The starting design was an antibody Fv modelled against a DUF3127 domain-containing protein from Bacteroidota, with its VH loops over a short target helix and its VL loops along the adjoining loop and strand.

Target sequence: MEIEGSVKLIFETQTFNSGFQKREFVITTKEQYPQDIKFELVKDRIDLVDAYNPGDDLKVHFNIRGNEYNGKYFVNLQAWRIEAIAPQAAEPVDFGSAGLPEEPPMADDGAEDDLPF

Starting design: VH: EVQLQESGPSLVKPSQTLSLTCSVTGDSVSSGLWSWIRKFPGNKLEYMGYINSLGDTNYHPSLKSRISITRDTSKNQYYLQLNSVTTEDTATYYCASRKKGVWGAGTTVTVSS VL: DIVLTQSPATLSVTPGDSVSLSCRASQSVSNYLHWYQQKSHESPRLLIKYASTLESGIPSRFSGSGSGTDFTLSINSVETEDFGMYFCQQWHNGLATFGGGTKLEIK

Folding the sequences together gives this model.
């Protein structure tokens, strides 16, 4: 799944007891009724947001991840790719779709232990 | 400790391709954001682009038609290729880690007949 | 495109002086402004990140301030090792830009 928006907030990287790392960020969508949407980056993907600051326009590729804990259901949006939205649109964009795009990570790492603390 | 070292030719003829290597020690090129920056005569710095942990790249718009940044994770290296160079590409070229704020020592490339 | 304008272009001082270097952005960058030092024949070194956060291992005589469009790097009591070039840098839409630099030189 993918969505476009402007960066609102980037949180610091969190490191948990197991060594698991997570980094959260928020975008504001550019629809008639803008939405503030939180995404998480995990493990070796926590650095993907390093090229961006609040106010930057980007496209987020993500998976919807659902959990159950003690009869409560939780939904997280796990980002796996971030792209800059090119402000210089005067030149034709050649994606080089013959380039080798990485296959989306369909499964999470399965490395999320109990709730992080 | 992260260290970066640029290598490649010091002289390239106009219209040829400039190819540089960045060798990285103390960190893996498979994680983080790895950049090429150049400094022109007169001390002007230009950010050329990066390669990230997924192997995705982002380039300065003025270079987009002739730049390529690639990596070899087994050698822990990443590369700059700049096609169709002119004398205006004469500069000192740096590789750098964004996360660590560490730059290589730089390599000076002259584009001349 | 964000333009970073540094002033003065050259600053001549005696060791022990305190100085301020200016960086002005063409549009707001909030606090996402970084400072680098480059001495002769050396690679750039990160001094200050996020306008005011001192990088580990950098002497406390360096400090940064500002937000939005106006930023200042201050050196309290310049030492002989501080002479060189100083650049501000910011990230916008996945790309970095640099200021033109301020040369700090001995009077």
């Amino acid at each position: 799944m993918e969505i476009e928006g402007s960066v609102k907030l980037i949180f610091e990287t969190q490191t948990f007891n197991s060594g698991f790392q997570k980094r959260e960020f928020v975008i504001t969508t550019k629809e008639q009724y803008p939405q503030d949407i939180k995404f998480e980056l995990v493990k070796d993907r926590i650095d993907l947001v390093d090229a961006y600051n609040p106010g930057d326009d980007l496209k987020v590729h993500f998976n919807i991840r659902g959990n159950e804990y003690n009869g409560k259901y939780f939904v997280n949006l796990q980002a796996w790719r971030i792209e800059a939205i090119a402000p210089q649109a005067a030149e034709p964009v050649d994606f080089g779709s013959a380039g080798l795009p990485e296959e989306p990570p369909m499964a999470d790492d399965g490395a999320e232990d109990d709730l992080p603390f | 400790e992260v260290q970066l070292q640029e290598s490649g030719p010091s002289l390239v003829k106009p219209s040829q391709t400039l190819s540089l290597t960045c060798s990285v020690t103390g960190d893996s090129v498979s994680s983080g954001l790895w950049s090429w920056i150049r400094k022109f005569p007169g001390n002007k710095l230009e950010y050329m682009g990066y390669i990230n942990s997924l192997g995705d790249t982002n380039y300065h718009p003025s270079l987009k038609s002739r730049i390529s940044i690639t990596r070899d994770t087994s050698k822990n290296q990443y590369y700059l290729q700049l096609n169709s160079v002119t004398t205006e590409d004469t500069a000192t070229y740096y590789c750098a880690s964004r996360k660590k704020g560490v730059w290589g020592a730089g390599t000076t490339v002259t584009v001349s007949s | 495109d964000i333009v970073l304008t540094q002033s003065p272009a050259t600053l001549s001082v005696t060791p022990g002086d305190s100085v301020s270097l200016s960086c002005r952005a063409s549009q707001s960058v909030s606090n996402y402004l970084h400072w680098y030092q480059q001495k002769s024949h050396e690679s750039p070194r990160l001094l200050i990140k996020y306008a005011s956060t001192l990088e580990s291992g950098i002497p406390s005589r360096f400090s940064g301030s500002g937000s939005g469009t106006d930023f200042t790097l201050s050196i309290n009591s310049v030492e002989t090792e501080d002479f060189g070039m100083y650049f501000c840098q910011q990230w916008h839409n996945g790309l970095a830009t640099f200021g033109g630099g301020t040369k700090l030189e001995i009077k």

Every structure and outcome here came from computer prediction, so real binding may differ. Numbering runs sequentially along each chain, and residues without a VH or VL label belong to the target.

The helix presented Arg45, Asp47, Leu48, Asp50 and Ala51 to the antibody. VH Lys99 formed a salt bridge with Asp47, and VH Asp56 formed one with Arg81 on a nearby strand. The VL loops met Ala51, Asn53, Pro54, Asp56 and Asp57.

The first variant changed VH aspartate 56 to serine, removing the CDR-H2 partner of Arg81. The edit was computed to be unfavorable. The complex could no longer be placed reliably, which suggested that the charge pair helped to locate the antibody.

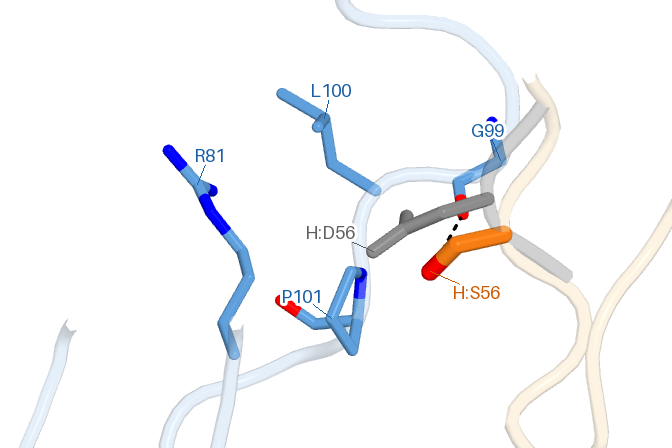
VH aspartate 56 to serine near Arg81 and Pro101, with the old side chain gray, the new one orange and target residues blue. In every panel, a dashed line is a polar contact in that particular model; the text goes by what most predictions agree on, which may be fewer bonds.

In the same loop, VH leucine 54 to isoleucine altered a side chain lying against Arg45, Leu48 and Arg81. The predicted effect was positive, and this variant became the current lead. Isoleucine touched the same residues. Since it branches closer to the backbone, it may have fitted more snugly against Leu48 and the arginines' aliphatic stems.

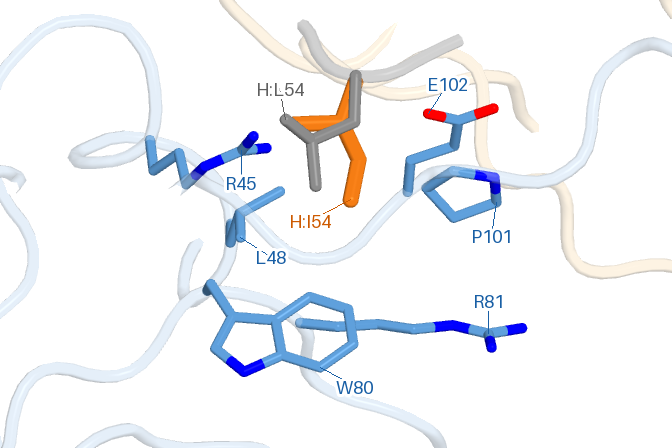
VH leucine 54 to isoleucine beside Arg45, Leu48 and Arg81.

VL glycine 94 to methionine added a side chain where CDR-L3 made a backbone-to-backbone hydrogen bond with Ala51. This was computed to be unfavorable. Methionine reached Ala84, but the bond disappeared, the antibody shifted, and VL Asn93 lost its bond to the Asp57 backbone. Glycine probably allowed a closer approach.

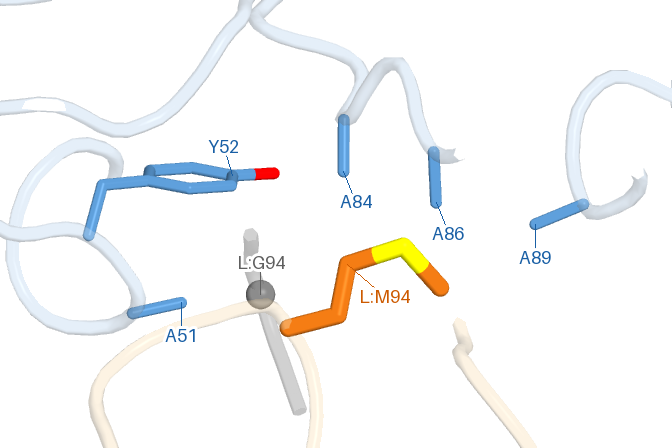
VL glycine 94 to methionine near Ala51, Tyr52 and Ala84.

VH tyrosine 50 to asparagine removed a CDR-H2 ring resting against Ala51. The predicted effect was neutral, so the current lead stayed. Asparagine made no lasting contact, implying that the ring contributed little at this stage.

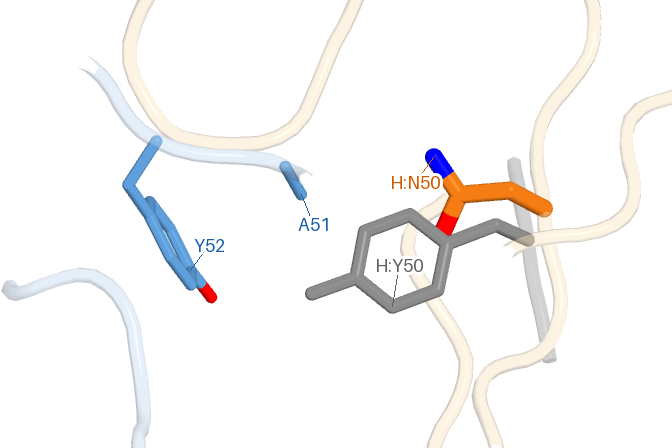
VH tyrosine 50 to asparagine by Ala51 and Tyr52.

Next came VH glycine 55 to asparagine, at a CDR-H2 position with no consistent target contact. The computed result was essentially unchanged, and the edit was not kept. Asparagine only grazed Ala98 and Gly99, apparently too lightly to matter.

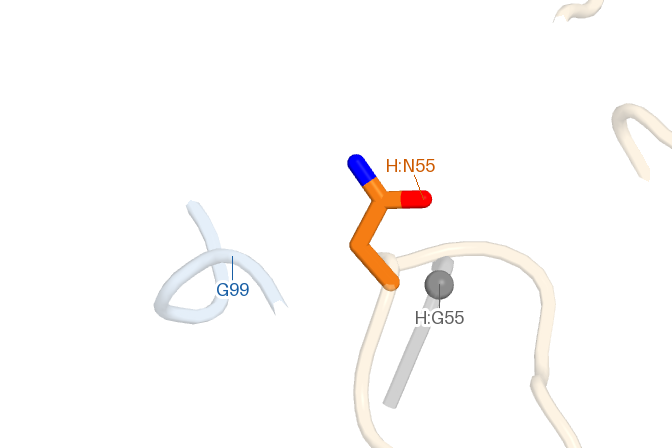
VH glycine 55 to asparagine near Gly99.

VH asparagine 52 to leucine placed a hydrophobic side chain where CDR-H2 met Leu48. Its predicted effect was negative. Leucine touched both Asp47 and Leu48, but the antibody moved, breaking the salt bridges to Asp47 and Arg81. The bulkier group likely did not fit the original arrangement.

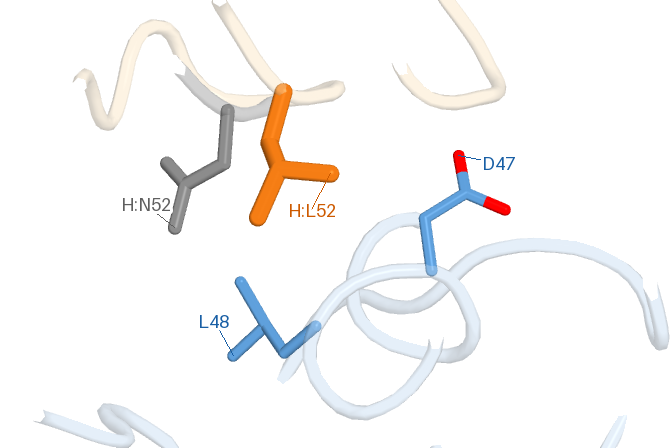
VH asparagine 52 to leucine beside Asp47 and Leu48.

In CDR-H1, VH leucine 33 to lysine put a charge on a side chain covering Ala51. The edit was computed to be strongly unfavorable. No dependable binding arrangement emerged. Despite the aspartates nearby, burying a charged amine against alanine was probably costly.

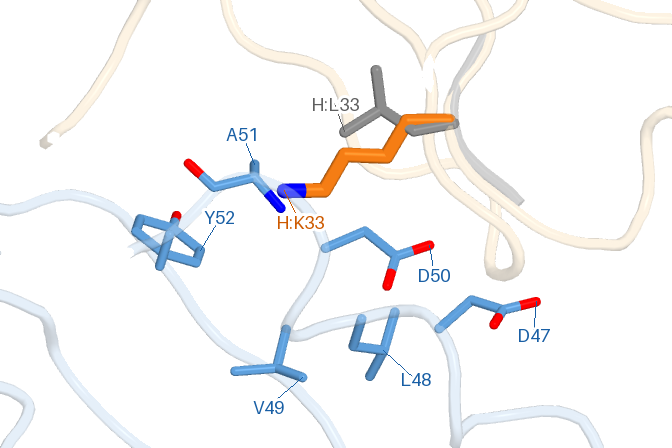
VH leucine 33 to lysine, overlaid on the current lead's pose, near Asp47, Asp50 and Ala51.

VH asparagine 52 to threonine revisited the contact with Leu48. This edit was computed to be favorable and joined VH Ile54 in the current lead. Threonine kept the contact, while VH Ser31 gained a hydrogen bond to Asp47. VH Arg98 now lay against Ala51 and bonded to its backbone, though VL Trp91 lost touch with that alanine. Threonine plausibly offered Leu48 a methyl group without leucine's bulk.

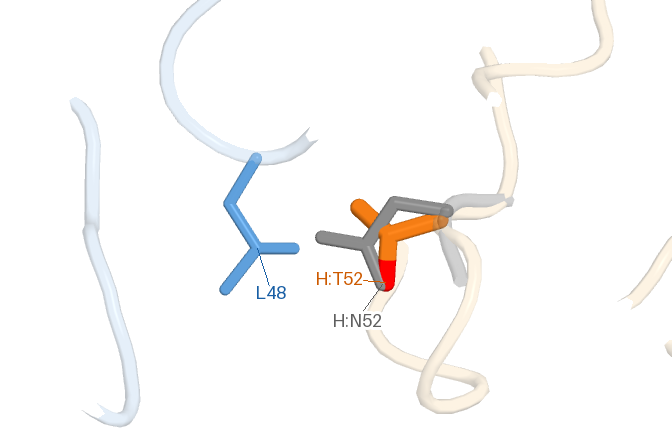
VH asparagine 52 to threonine against Leu48.

VL asparagine 93 to leucine replaced a CDR-L3 residue that touched Asp56, bonded to it through its own backbone, and also bonded to the Asp57 backbone. The predicted effect was positive, and the edit was carried forward. Leucine preserved the Asp56 interactions and traded the Asp57 bond for contact with Ala84. Elsewhere, VH Tyr50 gained a hydrogen bond to Tyr52 and VH Ser31 lost its bond to Asp47. Covering nonpolar Ala84 may have been worth more than the polar contacts surrendered.

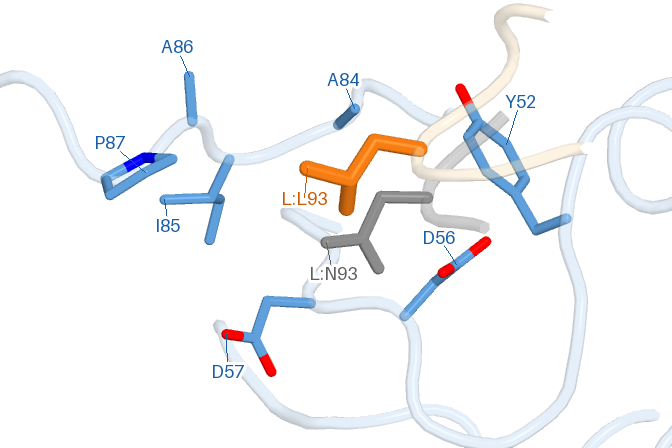
VL asparagine 93 to leucine near Asp56, Asp57 and Ala84.

VH threonine 57 to serine trimmed a CDR-H2 residue that did not regularly meet the target. The predicted effect was negligible, leaving the current lead in place. Serine also stayed clear of the target, although the antibody shifted and the bond between VH Ser31 and Asp47 returned.

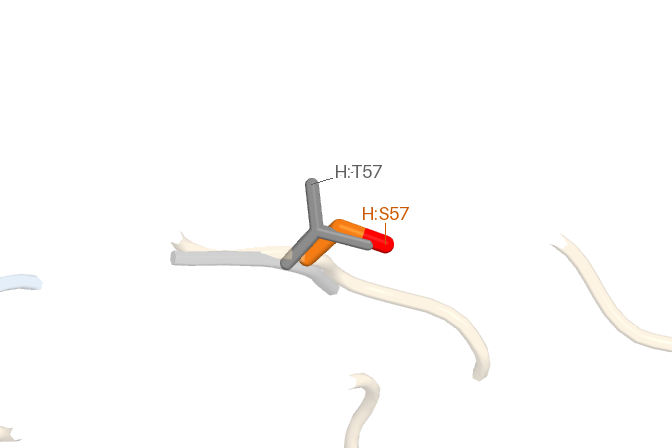
VH threonine 57 to serine, with no target residue close enough to draw.

VH isoleucine 54 to leucine restored the original residue at a position now touching Arg45, Leu48 and Pro101. The reversal was computed to be highly unfavorable. Leucine kept those neighbors and added Asp44, but the bond between VH Tyr50 and Tyr52 vanished. The contacts hardly explained so large a drop, though both comparisons pointed to a preference for isoleucine's shape.

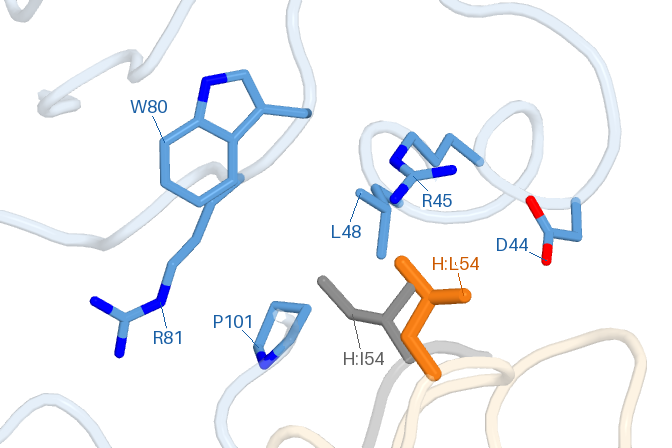
VH isoleucine 54 to leucine among Asp44, Arg45, Leu48 and Pro101.

VH aspartate 56 to tryptophan exchanged the Arg81 salt bridge partner, which now also touched Pro101, for a large ring. Here the predicted effect was negative. Tryptophan lay against Trp80, Arg81 and Pro101, and other antibody residues picked up Phe95 and Gly96. However, the salt bridge and the VH Tyr50 hydrogen bond were gone. Together with serine, this suggested that the negative charge mattered more than added surface.

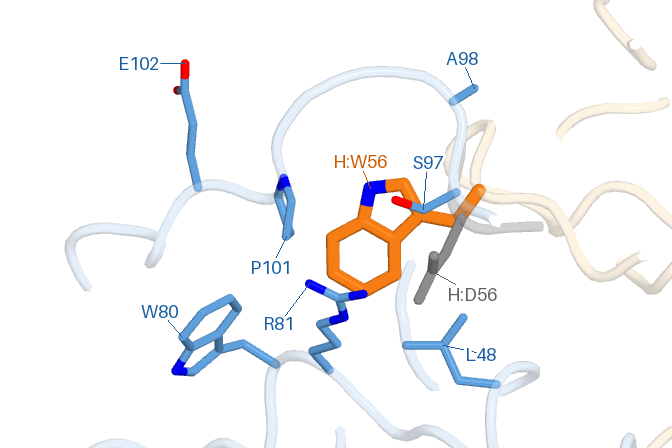
VH aspartate 56 to tryptophan near Trp80, Arg81 and Pro101.

In CDR-L1, VL tyrosine 32 to isoleucine replaced a ring lying over Asn53 and Pro54. It was computed to be roughly neutral and was not adopted. Isoleucine kept only Asn53, VL Trp91 lost its backbone bond to that residue, and VH Ser31 regained its bond to Asp47. These changes may have balanced out or simply counted for little.

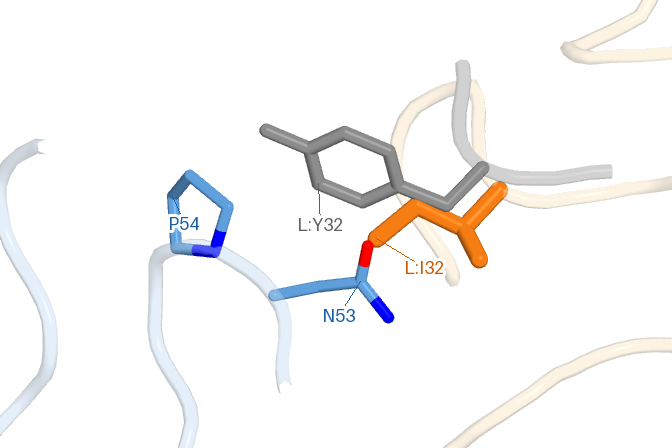
VL tyrosine 32 to isoleucine beside Asn53 and Pro54.

VH glycine 32 to isoleucine added bulk where the CDR-H1 backbone hydrogen-bonded to Asp47. The predicted effect was sharply negative. The bond was lost, isoleucine merely brushed Asp47, and neighboring VH Leu33 swapped its Asp50 contact for Asp47. Branching so near the backbone probably disturbed the loop's fit against the helix.

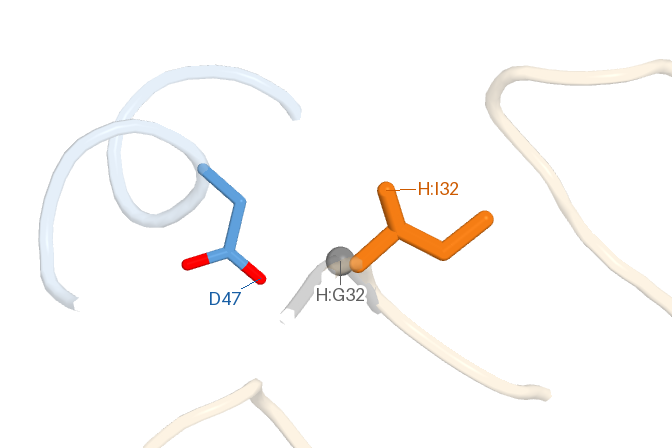
VH glycine 32 to isoleucine next to Asp47.

VH leucine 33 to methionine lengthened the side chain now covering Asp50 and Ala51. This was computed to be unfavorable. Methionine kept both contacts and reached Leu48 too, so lost contacts were not the explanation. Its flexible, unbranched chain may have filled the space less well.

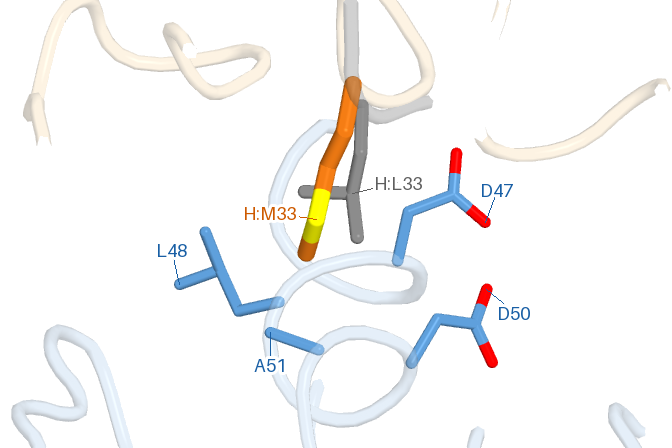
VH leucine 33 to methionine near Leu48, Asp50 and Ala51.

VH leucine 33 to lysine was then tried in the current lead, at the same contact with Asp50 and Ala51. The predicted effect was strongly negative. Once again the complex had no well-defined arrangement. Methionine's milder penalty suggested that lysine's charge added to the cost of losing leucine's shape.

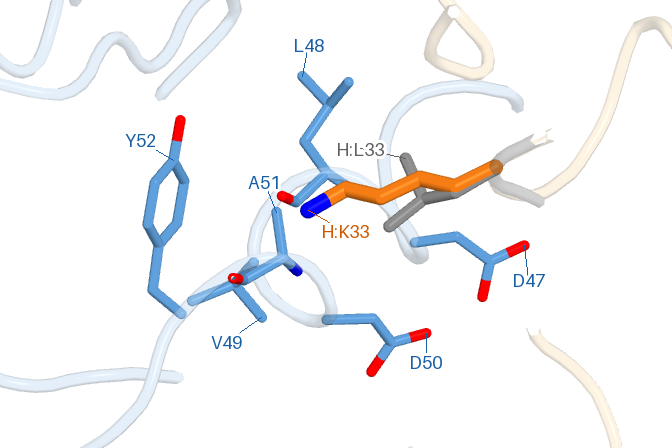
VH leucine 33 to lysine, overlaid on the current lead's pose, by Leu48, Asp50 and Ala51.

VH tyrosine 50 to leucine removed a side chain that now both touched Ala51 and hydrogen-bonded to Tyr52. The edit was computed to be unfavorable. Leucine scarcely reached Ala51 and could not make that bond. VH Arg98 also lost its hold on Ala51, while VL Trp91 regained contact there. The neutral asparagine edit had preceded the Tyr52 bond, so the tyrosine may have become more valuable as the design changed.

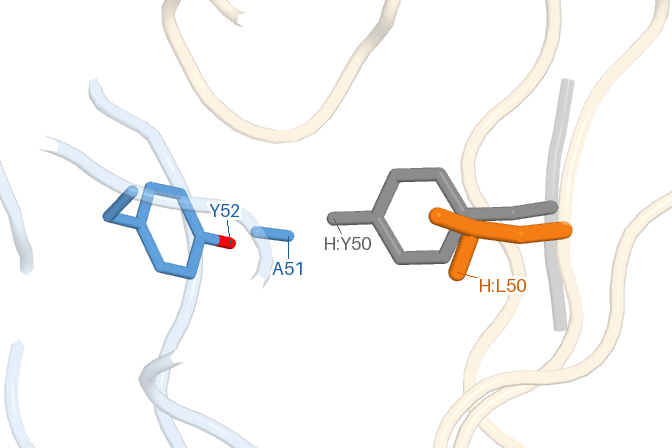
VH tyrosine 50 to leucine beside Ala51 and Tyr52.

VH glycine 32 to tyrosine introduced a ring at the backbone contact with Asp47. Its predicted effect was negative. Tyrosine retained the hydrogen bond and leaned against Asp47, but VH Lys99 lost its packing there and came near the like-charged Arg23. Keeping the bond may explain why tyrosine cost less than isoleucine, although both appeared to crowd the site.

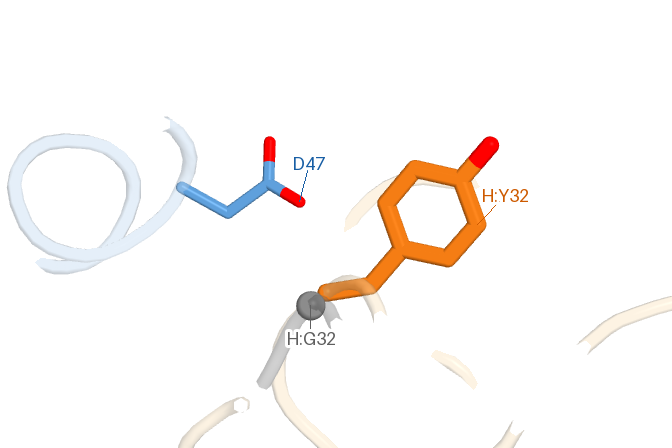
VH glycine 32 to tyrosine next to Asp47.

The best design overall combined VH leucine 54 to isoleucine, VH asparagine 52 to threonine and VL asparagine 93 to leucine. It was computed to be much more favorable than the start, with a confidently modelled interface.

Final design: VH: EVQLQESGPSLVKPSQTLSLTCSVTGDSVSSGLWSWIRKFPGNKLEYMGYITSIGDTNYHPSLKSRISITRDTSKNQYYLQLNSVTTEDTATYYCASRKKGVWGAGTTVTVSS VL: DIVLTQSPATLSVTPGDSVSLSCRASQSVSNYLHWYQQKSHESPRLLIKYASTLESGIPSRFSGSGSGTDFTLSINSVETEDFGMYFCQQWHLGLATFGGGTKLEIK

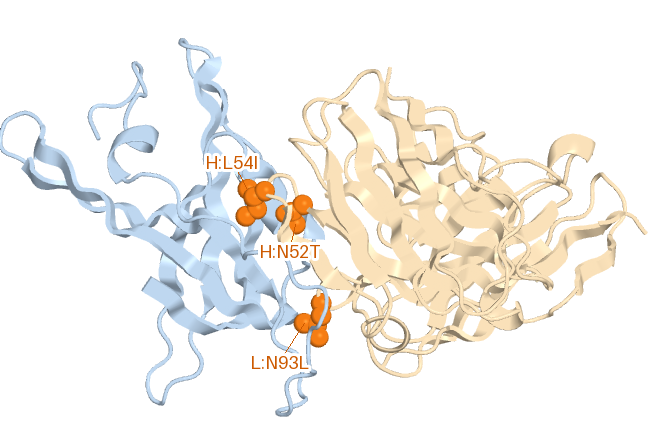
The whole final complex, with the target pale blue, the antibody pale orange and the side chains that differ from the start as orange spheres.

Against this target, the predictions favored a close fit around the helix, with compact side chains of particular shapes: leucine at VH 33 over Asp50 and Ala51, threonine at VH 52 against Leu48, and isoleucine at VH 54 against Arg45, Leu48 and Pro101. They favored aspartate at VH 56 opposite Arg81, leucine at VL 93 reaching Ala84, and, once it bonded to Tyr52, tyrosine at VH 50. VH Arg98 and Lys99 also held the helix, at Ala51 and Asp47, but were never varied.

The predictions disfavored replacing the glycines at VH 32 and VL 94, lysine or methionine at VH 33, leucine at VH 52 or 54, and losing the charge at VH 56. VH 55, VH 57 and VL 32 tolerated the edits tried. Extra contacts did not pay when they came at the expense of the Arg81 salt bridge or the backbone bonds to the helix.